Nanobody substitutions against the cysteine protease Prp

The target was Prp, a ribosomal processing cysteine protease from Oscillospiraceae, though the sequence used may be just one domain of it. The site comprised one face of a helical stretch, the neighbouring strands and their adjoining loops. All structures and binding outcomes described here were computed, not measured.

Target sequence: MIRVTAEPGRLTLEGHAGYAPAGQDIVCAAVSALMLALAERMQEKNLVRELIMRPGYMRIAMRGAEKETELVKCGLKQLQRRFPRYVEVKEAGGSFLSMRE

Starting binder, a 122-residue nanobody: QVQLVESGGGLVQAGASLRLSCAASGSFLFRYMGIMGWYRQAPGKQRELVAAIDAGDGRTNYADSVKGRFTISRDRAKNMVYLQMNSLKPEDTAVYYCNFYIDFMGISGESWGQGTQVTVSS

This is the structural model for those sequences.
């Protein structure tokens, strides 16, 4: 399963879908395409605070990325609806206290 | 899409040194993840790995035939990858290609440079 945790200004992606063998997993490919598009766009805008990538993991922290992040979350939630055994999207820290420094 | 441009090839005598350079541009991912590498192809032979460096952790690998003579390195700020080639031998004669490979959760990409000729005369 792929787990995406959405927090204010941060997305964390962990795991693998396990939908198909490596190289043929359309669910992994779809999730990673959305996450990579976000990362590239925010890097072009110089709005990336932190980017960590390793096999089966990505964390991106951003400044001022609300619209781009909502688009990506919309796409991820569509994938979760179609592939509920392979993709999970969590909204962590949804309280306004998590938005405070 | 990553674009790669090699430079630094030429004609040298056996025992000499050369430094190849590869300038990377386009997608930013080569700064964070993937493998940057040098391959070579002599006439009539298959392209072979010479040296590679992990963009994430900086770990290096070398072909046995070049170990101890060649060093791969990078300048992350300038988006450059280098191959220092010392103690060159006639058998090192080939076209040298810069390569970038990434596989992130089913999104894979590979880019090749155009190549630079290295000729080592005896």
């Amino acid at each position: 399963m792929i787990r995406v945790t959405a927090e204010p200004g941060r997305l964390t992606l962990e795991g693998h879908a396990g939908y198909a063998p490596a190289g043929q997993d359309i669910v992994c490919a779809a999730v990673s395409a959305l996450m990579l598009a976000l990362a590239e766009r925010m890097q072009e805008k110089n709005l990336v605070r932190e980017l960590i990538m390793r096999p089966g993991y990505m964390r991106i922290a951003m400044r001022g990325a609300e619209k781009e992040t909502e688009l990506v979350k919309c796409g991820l939630k569509q994938l979760q609806r179609r592939f509920p055994r392979y993709v999970e999207v969590k909204e962590a820290g949804g309280s306004f206290l998590s938005m405070r420094e | 899409q990553v674009q790669l441009v090699e430079s630094g090839g030429g004609l040298v005598q056996a025992g000499a040194s050369l430094r190849l350079s590869c300038a990377a541009s386009g997608s930013f991912l080569f700064r964070y993840m993937g493998i940057m590498g040098w391959y070579r192809q002599a006439p009539g032979k298959q392209r072979e790995l010479v040296a590679a460096i992990d963009a994430g952790d900086g770990r290096t690998n070398y072909a046995d035939s070049v170990k101890g003579r060649f060093t791969i390195s990078r300048d992350r700020a300038k988006n450059m990858v280098y191959l220092q080639m010392n103690s060159l031998k006639p058998e090192d004669t080939a076209v040298y290609y810069c390569n970038f490979y990434i596989d992130f959760m089913g999104i894979s990409g590979e880019s090749w440079g155009q190549g630079t000729q290295v000729t080592v005369s005896s």

Residues were numbered sequentially along each chain, not by an antibody scheme. The starting binder met the target through Phe28, Leu29, Tyr32 and Met33 in CDR1, and Phe104, Met105 and Ile107 in CDR3. Each round applied script-chosen binder substitutions to the running best, initially the starting design, and was judged against it.

In round 1, p.Phe28Lys + p.Phe104Leu decreased predicted affinity. The binder's Phe28 had rested against target Ala39, Glu40, Gln43 and Leu51, while its Phe104 had lain among target Ser32, Leu36, Met53, Tyr57 and Met58. The variant could not be placed reliably, so its contacts were unknown. Losing two broad nonpolar rings was a plausible cause, but their effects could not be separated.

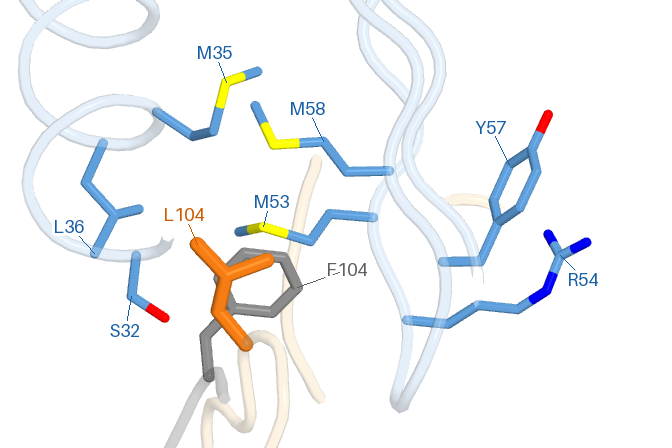
The p.Phe104Leu substitution near target Leu36, Met53 and Tyr57, with the old side chain gray, the new one orange and target residues blue, as in all close-ups. These views use one predicted model apiece and draw its polar contacts as dashes; the text counts only contacts that most of the models share.

Round 2, p.Phe28Gly + p.Phe104Tyr, also ranked worse, and its binding mode was uncertain. Glycine removed the side chain that had reached target Leu51, and tyrosine brought a hydroxyl into largely nonpolar surroundings. Either could have been responsible.

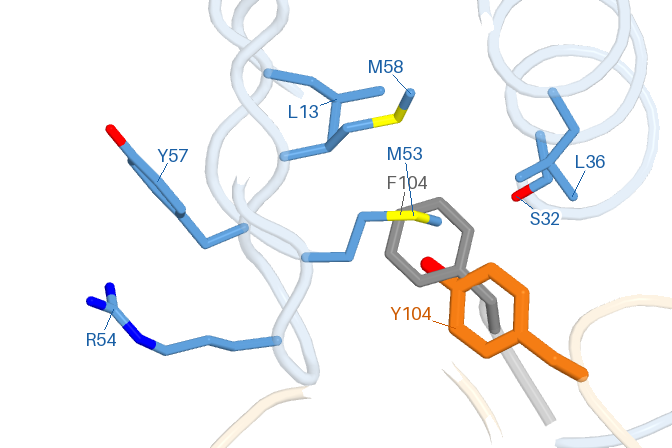
The p.Phe104Tyr substitution with target Leu13, Leu36, Met53 and Met58.

Round 3 tested p.Phe28Leu alone and gave a poorer predicted binder, again without a dependable pose. Leucine is hydrophobic but smaller than phenylalanine and not flat, which suggested that the patch around target Ala39, Gln43 and Leu51 needed size or shape as well as nonpolar character.

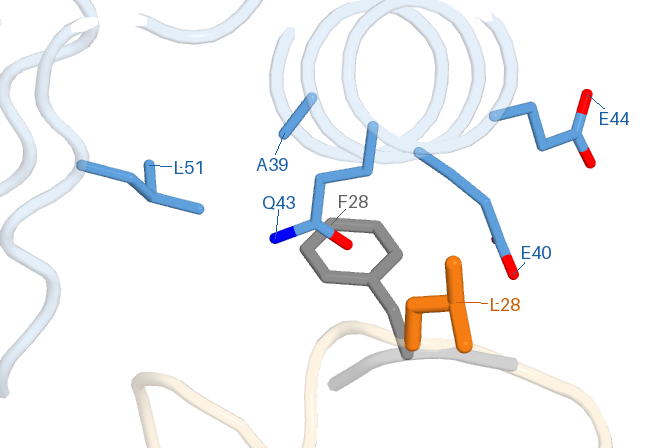
The p.Phe28Leu substitution beside target Ala39, Glu40, Gln43 and Leu51.

With p.Ile102Phe in round 4, predicted affinity increased, and the variant became the running best. Neither side chain at this CDR3 position touched the target consistently, so contacts did not explain the gain. An indirect effect on the loop's shape was possible.

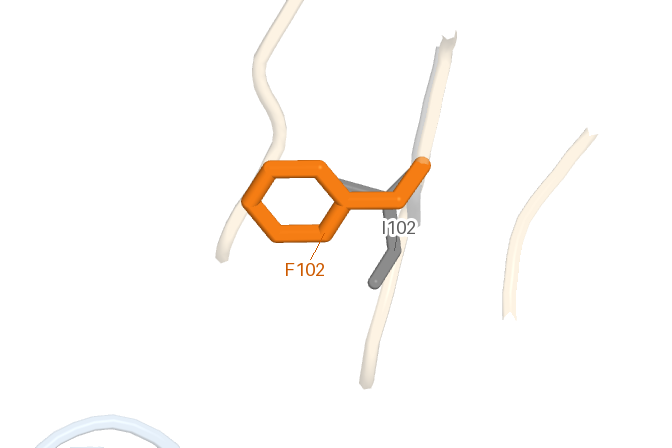
The p.Ile102Phe substitution, with no target residue near enough to draw.

Round 5 introduced p.Met105Phe, which was expected to reduce affinity. In CDR3, methionine had reached target Ile2, Leu13 and Cys28, with backbone hydrogen bonds to Ala29 and Ser32. Phenylalanine met target Ile2, Leu13, Gly56 and Tyr57 and kept the Ser32 bond, but lost Cys28 and the Ala29 bond. The binder's Phe104 also parted from target Tyr57, and its Ile107 from target Ala33 and Leu36. The rigid ring may have pushed the whole loop out of position.

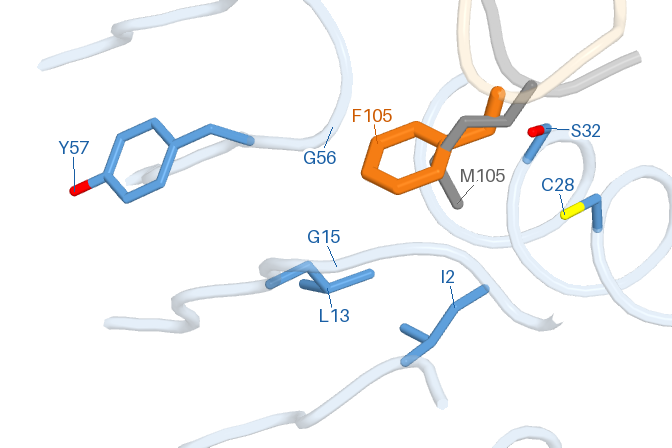
The p.Met105Phe substitution among target Ile2, Leu13, Cys28, Gly56 and Tyr57.

In round 6, p.Met33Phe produced a better predicted binder and was carried forward. Both side chains at this CDR1 position lay against target Met53, Arg54 and Pro55, and the binder's Phe104 now also reached target Leu13. With the partners at position 33 unchanged, the likely benefit was fit, since a flat ring can cover methionine and proline surfaces with little loss of flexibility.

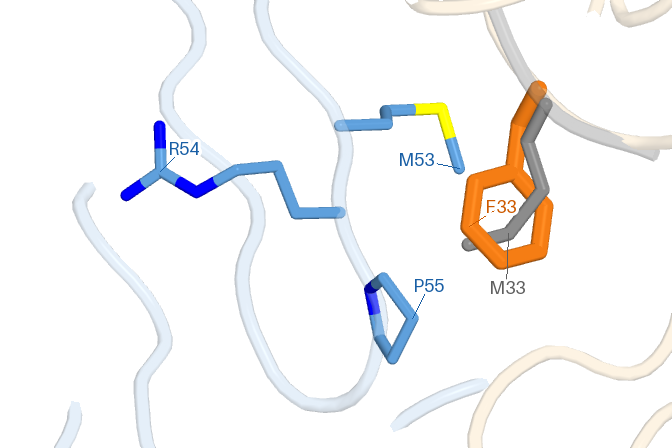
The p.Met33Phe substitution against target Met53, Arg54 and Pro55.

Round 7 combined p.Gly26His + p.Phe28His in CDR1 and ranked worse. Position 26 only grazed target Glu40 before and after. The binder's His28 hydrogen-bonded to target Glu40 and touched Gln43 and Glu44, but gave up Ala39 and Leu51. Elsewhere, binder Ser27 gained a bond to target Glu40 and binder Leu29 touched target Leu36, while binder Tyr32 lost a bond to target Gln43. The new polar bonds, which compete with water, apparently did not make up for what was lost.

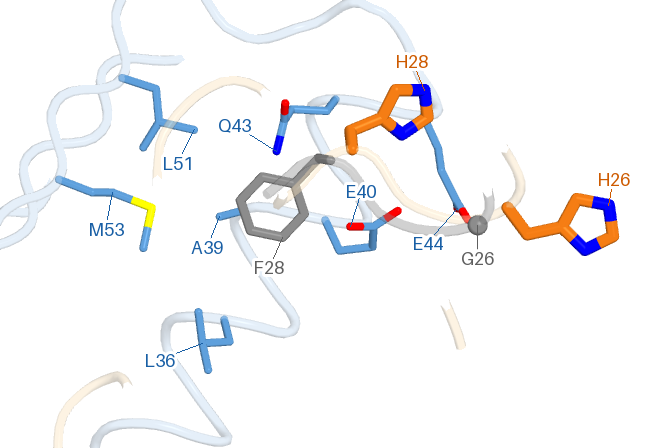
The p.Gly26His and p.Phe28His substitutions near target Glu40, Gln43, Glu44 and Leu51.

The p.Phe33Lys variant of round 8 was expected to be a weaker binder. Lysine retained target Met53 but not Arg54 or Pro55, and the binder's Phe104 lost both its contact with target Leu13 and its backbone bond to target Ser32. A flexible, positively charged chain probably covered this patch poorly, and the nearby arginine may have repelled it.

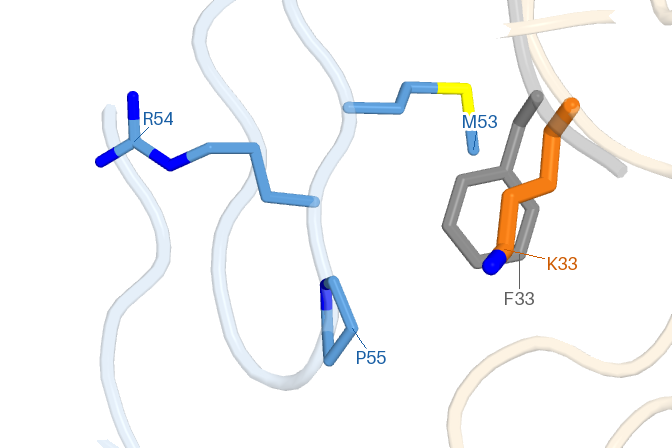
The p.Phe33Lys substitution with target Met53, Arg54 and Pro55.

In round 9, p.Arg31Phe + p.Phe104Leu caused a large decrease in predicted affinity, and no trustworthy pose emerged. Arg31 in CDR1 had only brushed target Gln43, whereas the binder's Phe104 had been surrounded by target residues. That made the smaller side chain at 104 the likelier cause, although this pair could not establish it.

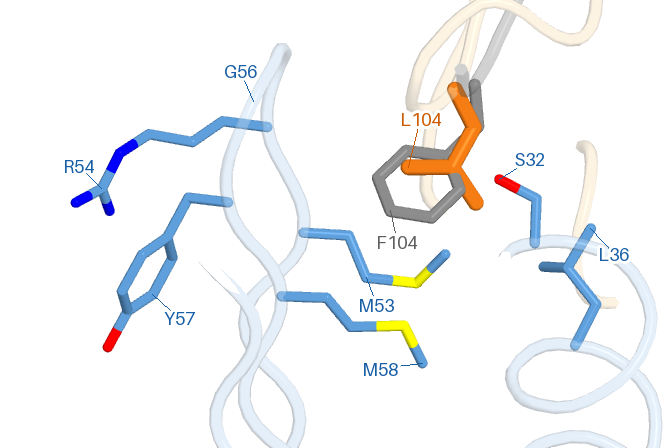
The p.Phe104Leu substitution among target Ser32, Leu36, Met53, Tyr57 and Met58.

Round 10, p.Ala55Ile + p.Met105Leu, was expected to enhance affinity, and both substitutions entered the running best. Position 55 in CDR2 had no lasting target contact in either form. At 105, leucine kept target Leu13, Cys28 and the backbone bond to Ala29, exchanged Ile2 and Gly56 for His16, and touched Ser32 without the earlier hydrogen bond. The binder's Phe104 lost target Leu13. A compact, branched side chain may have suited the space, but the credit could not be assigned to either substitution.

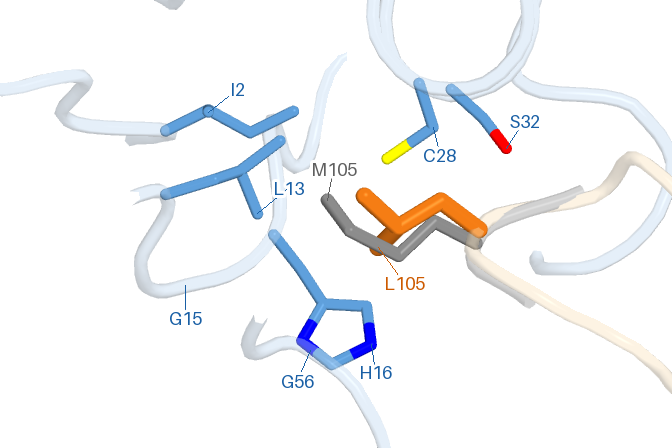
The p.Met105Leu substitution near target Leu13, His16, Cys28 and Ser32.

Round 11 paired p.Tyr32Leu + p.Phe104Tyr and ranked far worse. The binder's Tyr32 had leaned on target Leu51, and its Phe104 on the cluster around target Leu36 and Met53. The modelled complex was too uncertain to show whether the lost CDR1 ring or the added CDR3 hydroxyl mattered more.

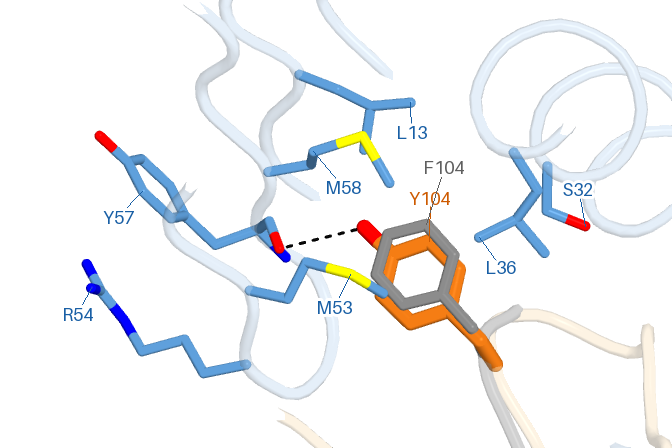
The p.Phe104Tyr substitution beside target Ser32, Leu36, Met53 and Tyr57.

Predicted affinity decreased with p.Phe33Leu in round 12, although leucine still touched target Met53, Arg54 and Pro55. The contacts changed elsewhere: binder Tyr32, Phe104 and Leu105 picked up target Met53, Pro55 and Val31, respectively. However, Phe104 lost target Tyr57 and its backbone bond to Ser32, and Leu105 lost its backbone bond to target Ala29. Together with the methionine and lysine results, this suggested that a ring at 33 helped seat CDR3.

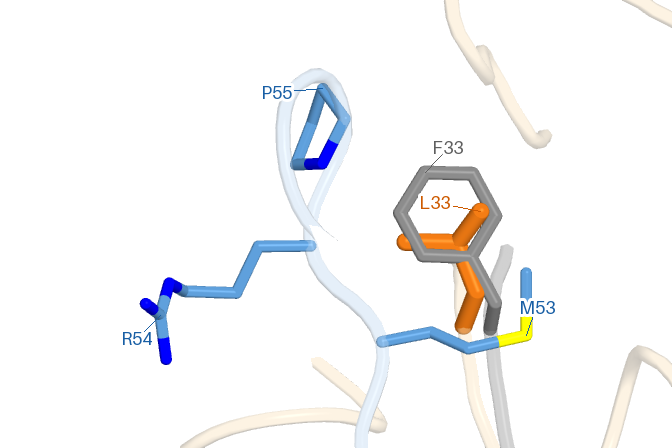
The p.Phe33Leu substitution facing target Met53, Arg54 and Pro55.

In round 13, p.Phe30Val + p.Gly56Ser ranked better and became the running best. Position 30 in CDR1 made no persistent target contact with either residue, and the new Ser56 in CDR2 came only marginally into contact with target Met53. So small a change at the interface did not account for the gain or show which substitution supplied it.

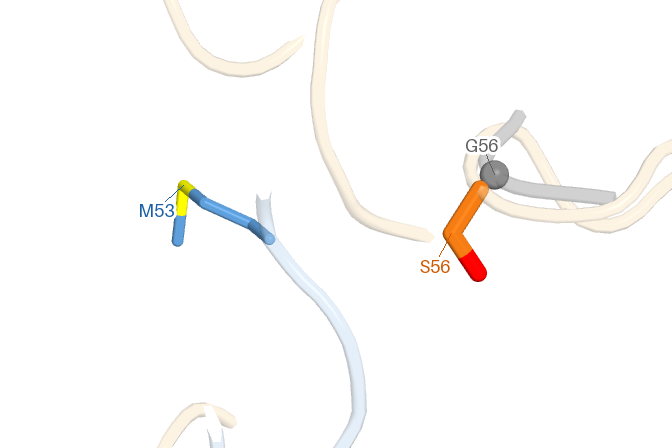
The p.Gly56Ser substitution near target Met53.

Round 14, p.Leu29Asn + p.Ile107Val, yielded a much poorer predicted binder. In CDR1, leucine had sat against target Met53, whereas the polar asparagine only skimmed Leu36 and Met53. In CDR3, valine kept all of isoleucine's target partners, Ala29, Ser32, Ala33 and Leu36. The contacts pointed toward lost hydrophobic packing at binder position 29, though the shorter valine might also have fitted more loosely.

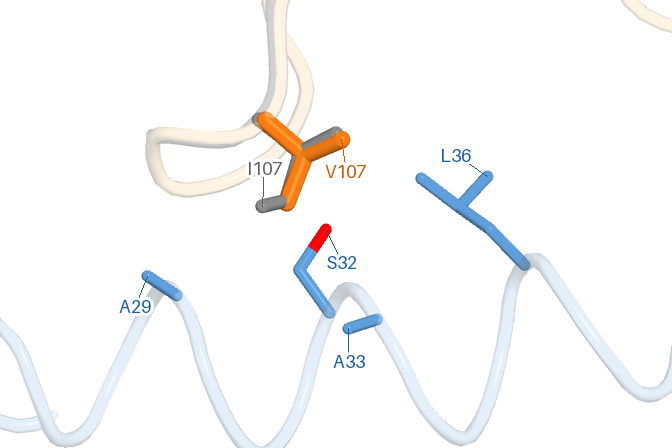
The p.Ile107Val substitution along target Ala29, Ser32, Ala33 and Leu36.

Round 15 tested p.Phe104Tyr by itself, and predicted affinity fell sharply. Tyrosine kept target Leu36, Met53, Tyr57 and Met58 and the backbone bond to Ser32, and even added a hydrogen bond to the Tyr57 backbone. It no longer nestled against Ser32, however, and the binder's Ile107 lost target Ala33. Accommodating the hydroxyl probably shifted the ring and cost more than the new bond returned.

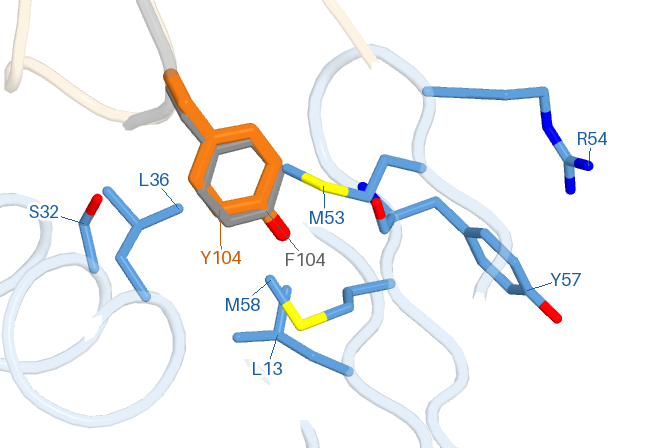
The p.Phe104Tyr substitution with target Leu36, Met53, Tyr57 and Met58.

In round 16, p.Ile55Ser + p.Leu105Met was expected to be a weaker binder. Binder position 55 again made no regular contact. Methionine regained target Ile2, Gly56 and the backbone bond to Ser32, and binder Phe104 regained target Leu13, but the His16 contact and Ala29 backbone bond were lost. This was consistent with a preference for leucine at 105, but position 55 had changed too, so the cause remained open.

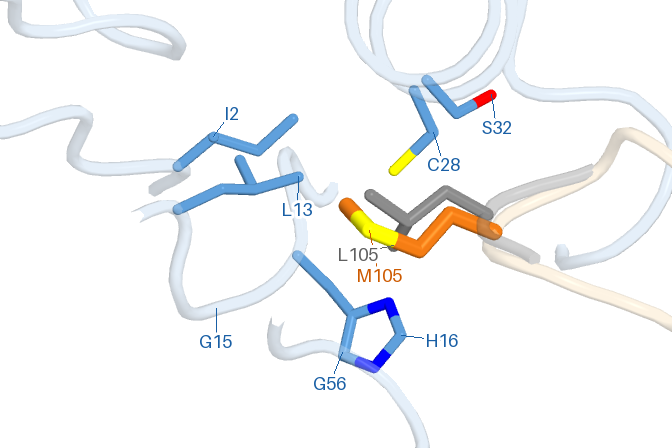
The p.Leu105Met substitution among target Ile2, Leu13, Cys28 and Gly56.

On its own in round 17, p.Phe104Leu ranked far worse and left the binder without a reliable placement. Leucine presumably could not span the space between target Leu36, Met53, Tyr57 and Met58. Taken with tyrosine, this implied a need for both the ring's bulk and its nonpolar edge.

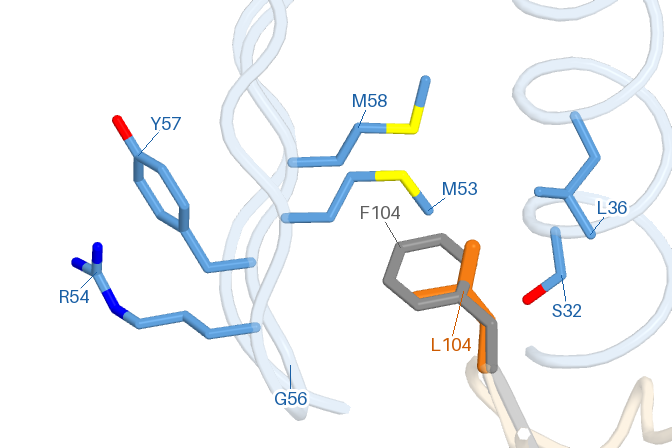
The p.Phe104Leu substitution near target Leu36, Met53, Tyr57 and Met58.

Round 18, p.Phe28His + p.Tyr32Trp, was expected to reduce affinity greatly. The binder's His28 again traded target Ala39 and Leu51 for Glu44 and a backbone bond to Glu40, which binder Ser27 also bonded. Trp32 kept target Leu51 and added a bond to Gln43, while binder Ile107 lost target Ala33. Extra hydrogen bonds again accompanied lost nonpolar contact, though the share due to the bulkier tryptophan was unknown.

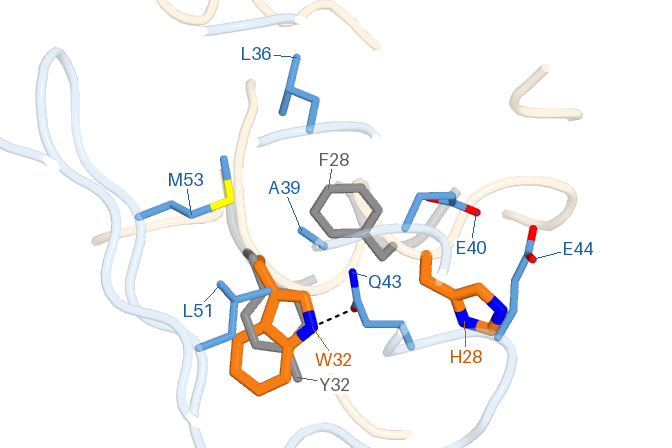
The p.Phe28His and p.Tyr32Trp substitutions near target Glu40, Gln43, Glu44 and Leu51.

With p.Phe28Ala in round 19, predicted affinity decreased. Alanine's side chain touched only target Gln43, leaving Ala39 and Leu51 behind. Its backbone and binder Ser27 both bonded to target Glu40, as in the histidine variants, suggesting that CDR1 settled for these polar contacts when the phenyl ring was absent.

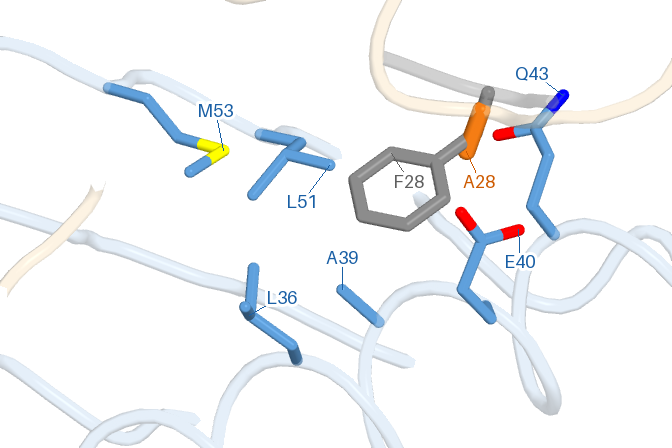
The p.Phe28Ala substitution beside target Ala39, Glu40, Gln43 and Leu51.

The best design overall was that of round 13, carrying p.Phe30Val + p.Met33Phe + p.Ala55Ile + p.Gly56Ser + p.Ile102Phe + p.Met105Leu. It ranked far better than the start, and its interface was predicted with confidence.

Final sequence: QVQLVESGGGLVQAGASLRLSCAASGSFLVRYFGIMGWYRQAPGKQRELVAAIDISDGRTNYADSVKGRFTISRDRAKNMVYLQMNSLKPEDTAVYYCNFYFDFLGISGESWGQGTQVTVSS

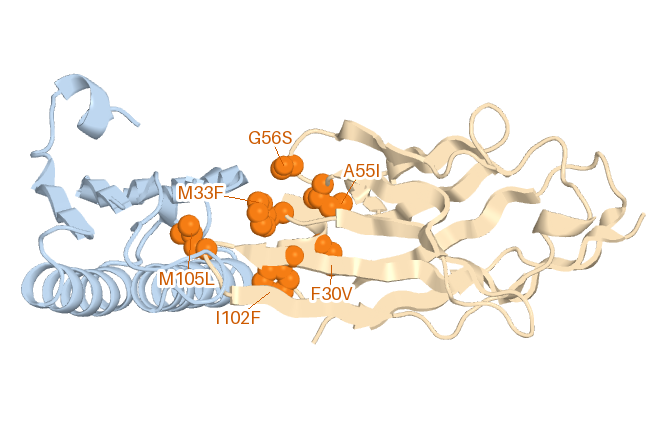
The whole final complex, with the target pale blue, the binder pale orange and side chains that differ from the start as orange spheres.

The predictions favored a largely hydrophobic binder surface with phenylalanine at three positions: 104 among target Leu36, Met53, Tyr57 and Met58; 28 across target Ala39, Glu40, Gln43 and Leu51; and 33 over target Met53, Arg54 and Pro55. At binder position 105 they favored an aliphatic side chain, possibly leucine over methionine, near target Leu13 and Cys28. Backbone bonds from CDR3 to target Ala29 and Ser32 completed this core. Binder Leu29, Tyr32 and Ile107 seemed worth keeping, though each was changed only in a pair, and Phe102 helped without steady target contact. The predictions argued against replacing the three interface phenylalanines with smaller or polar residues, adding a hydroxyl at 104, placing a phenyl ring at 105, or trading nonpolar contact for hydrogen bonds around target Glu40.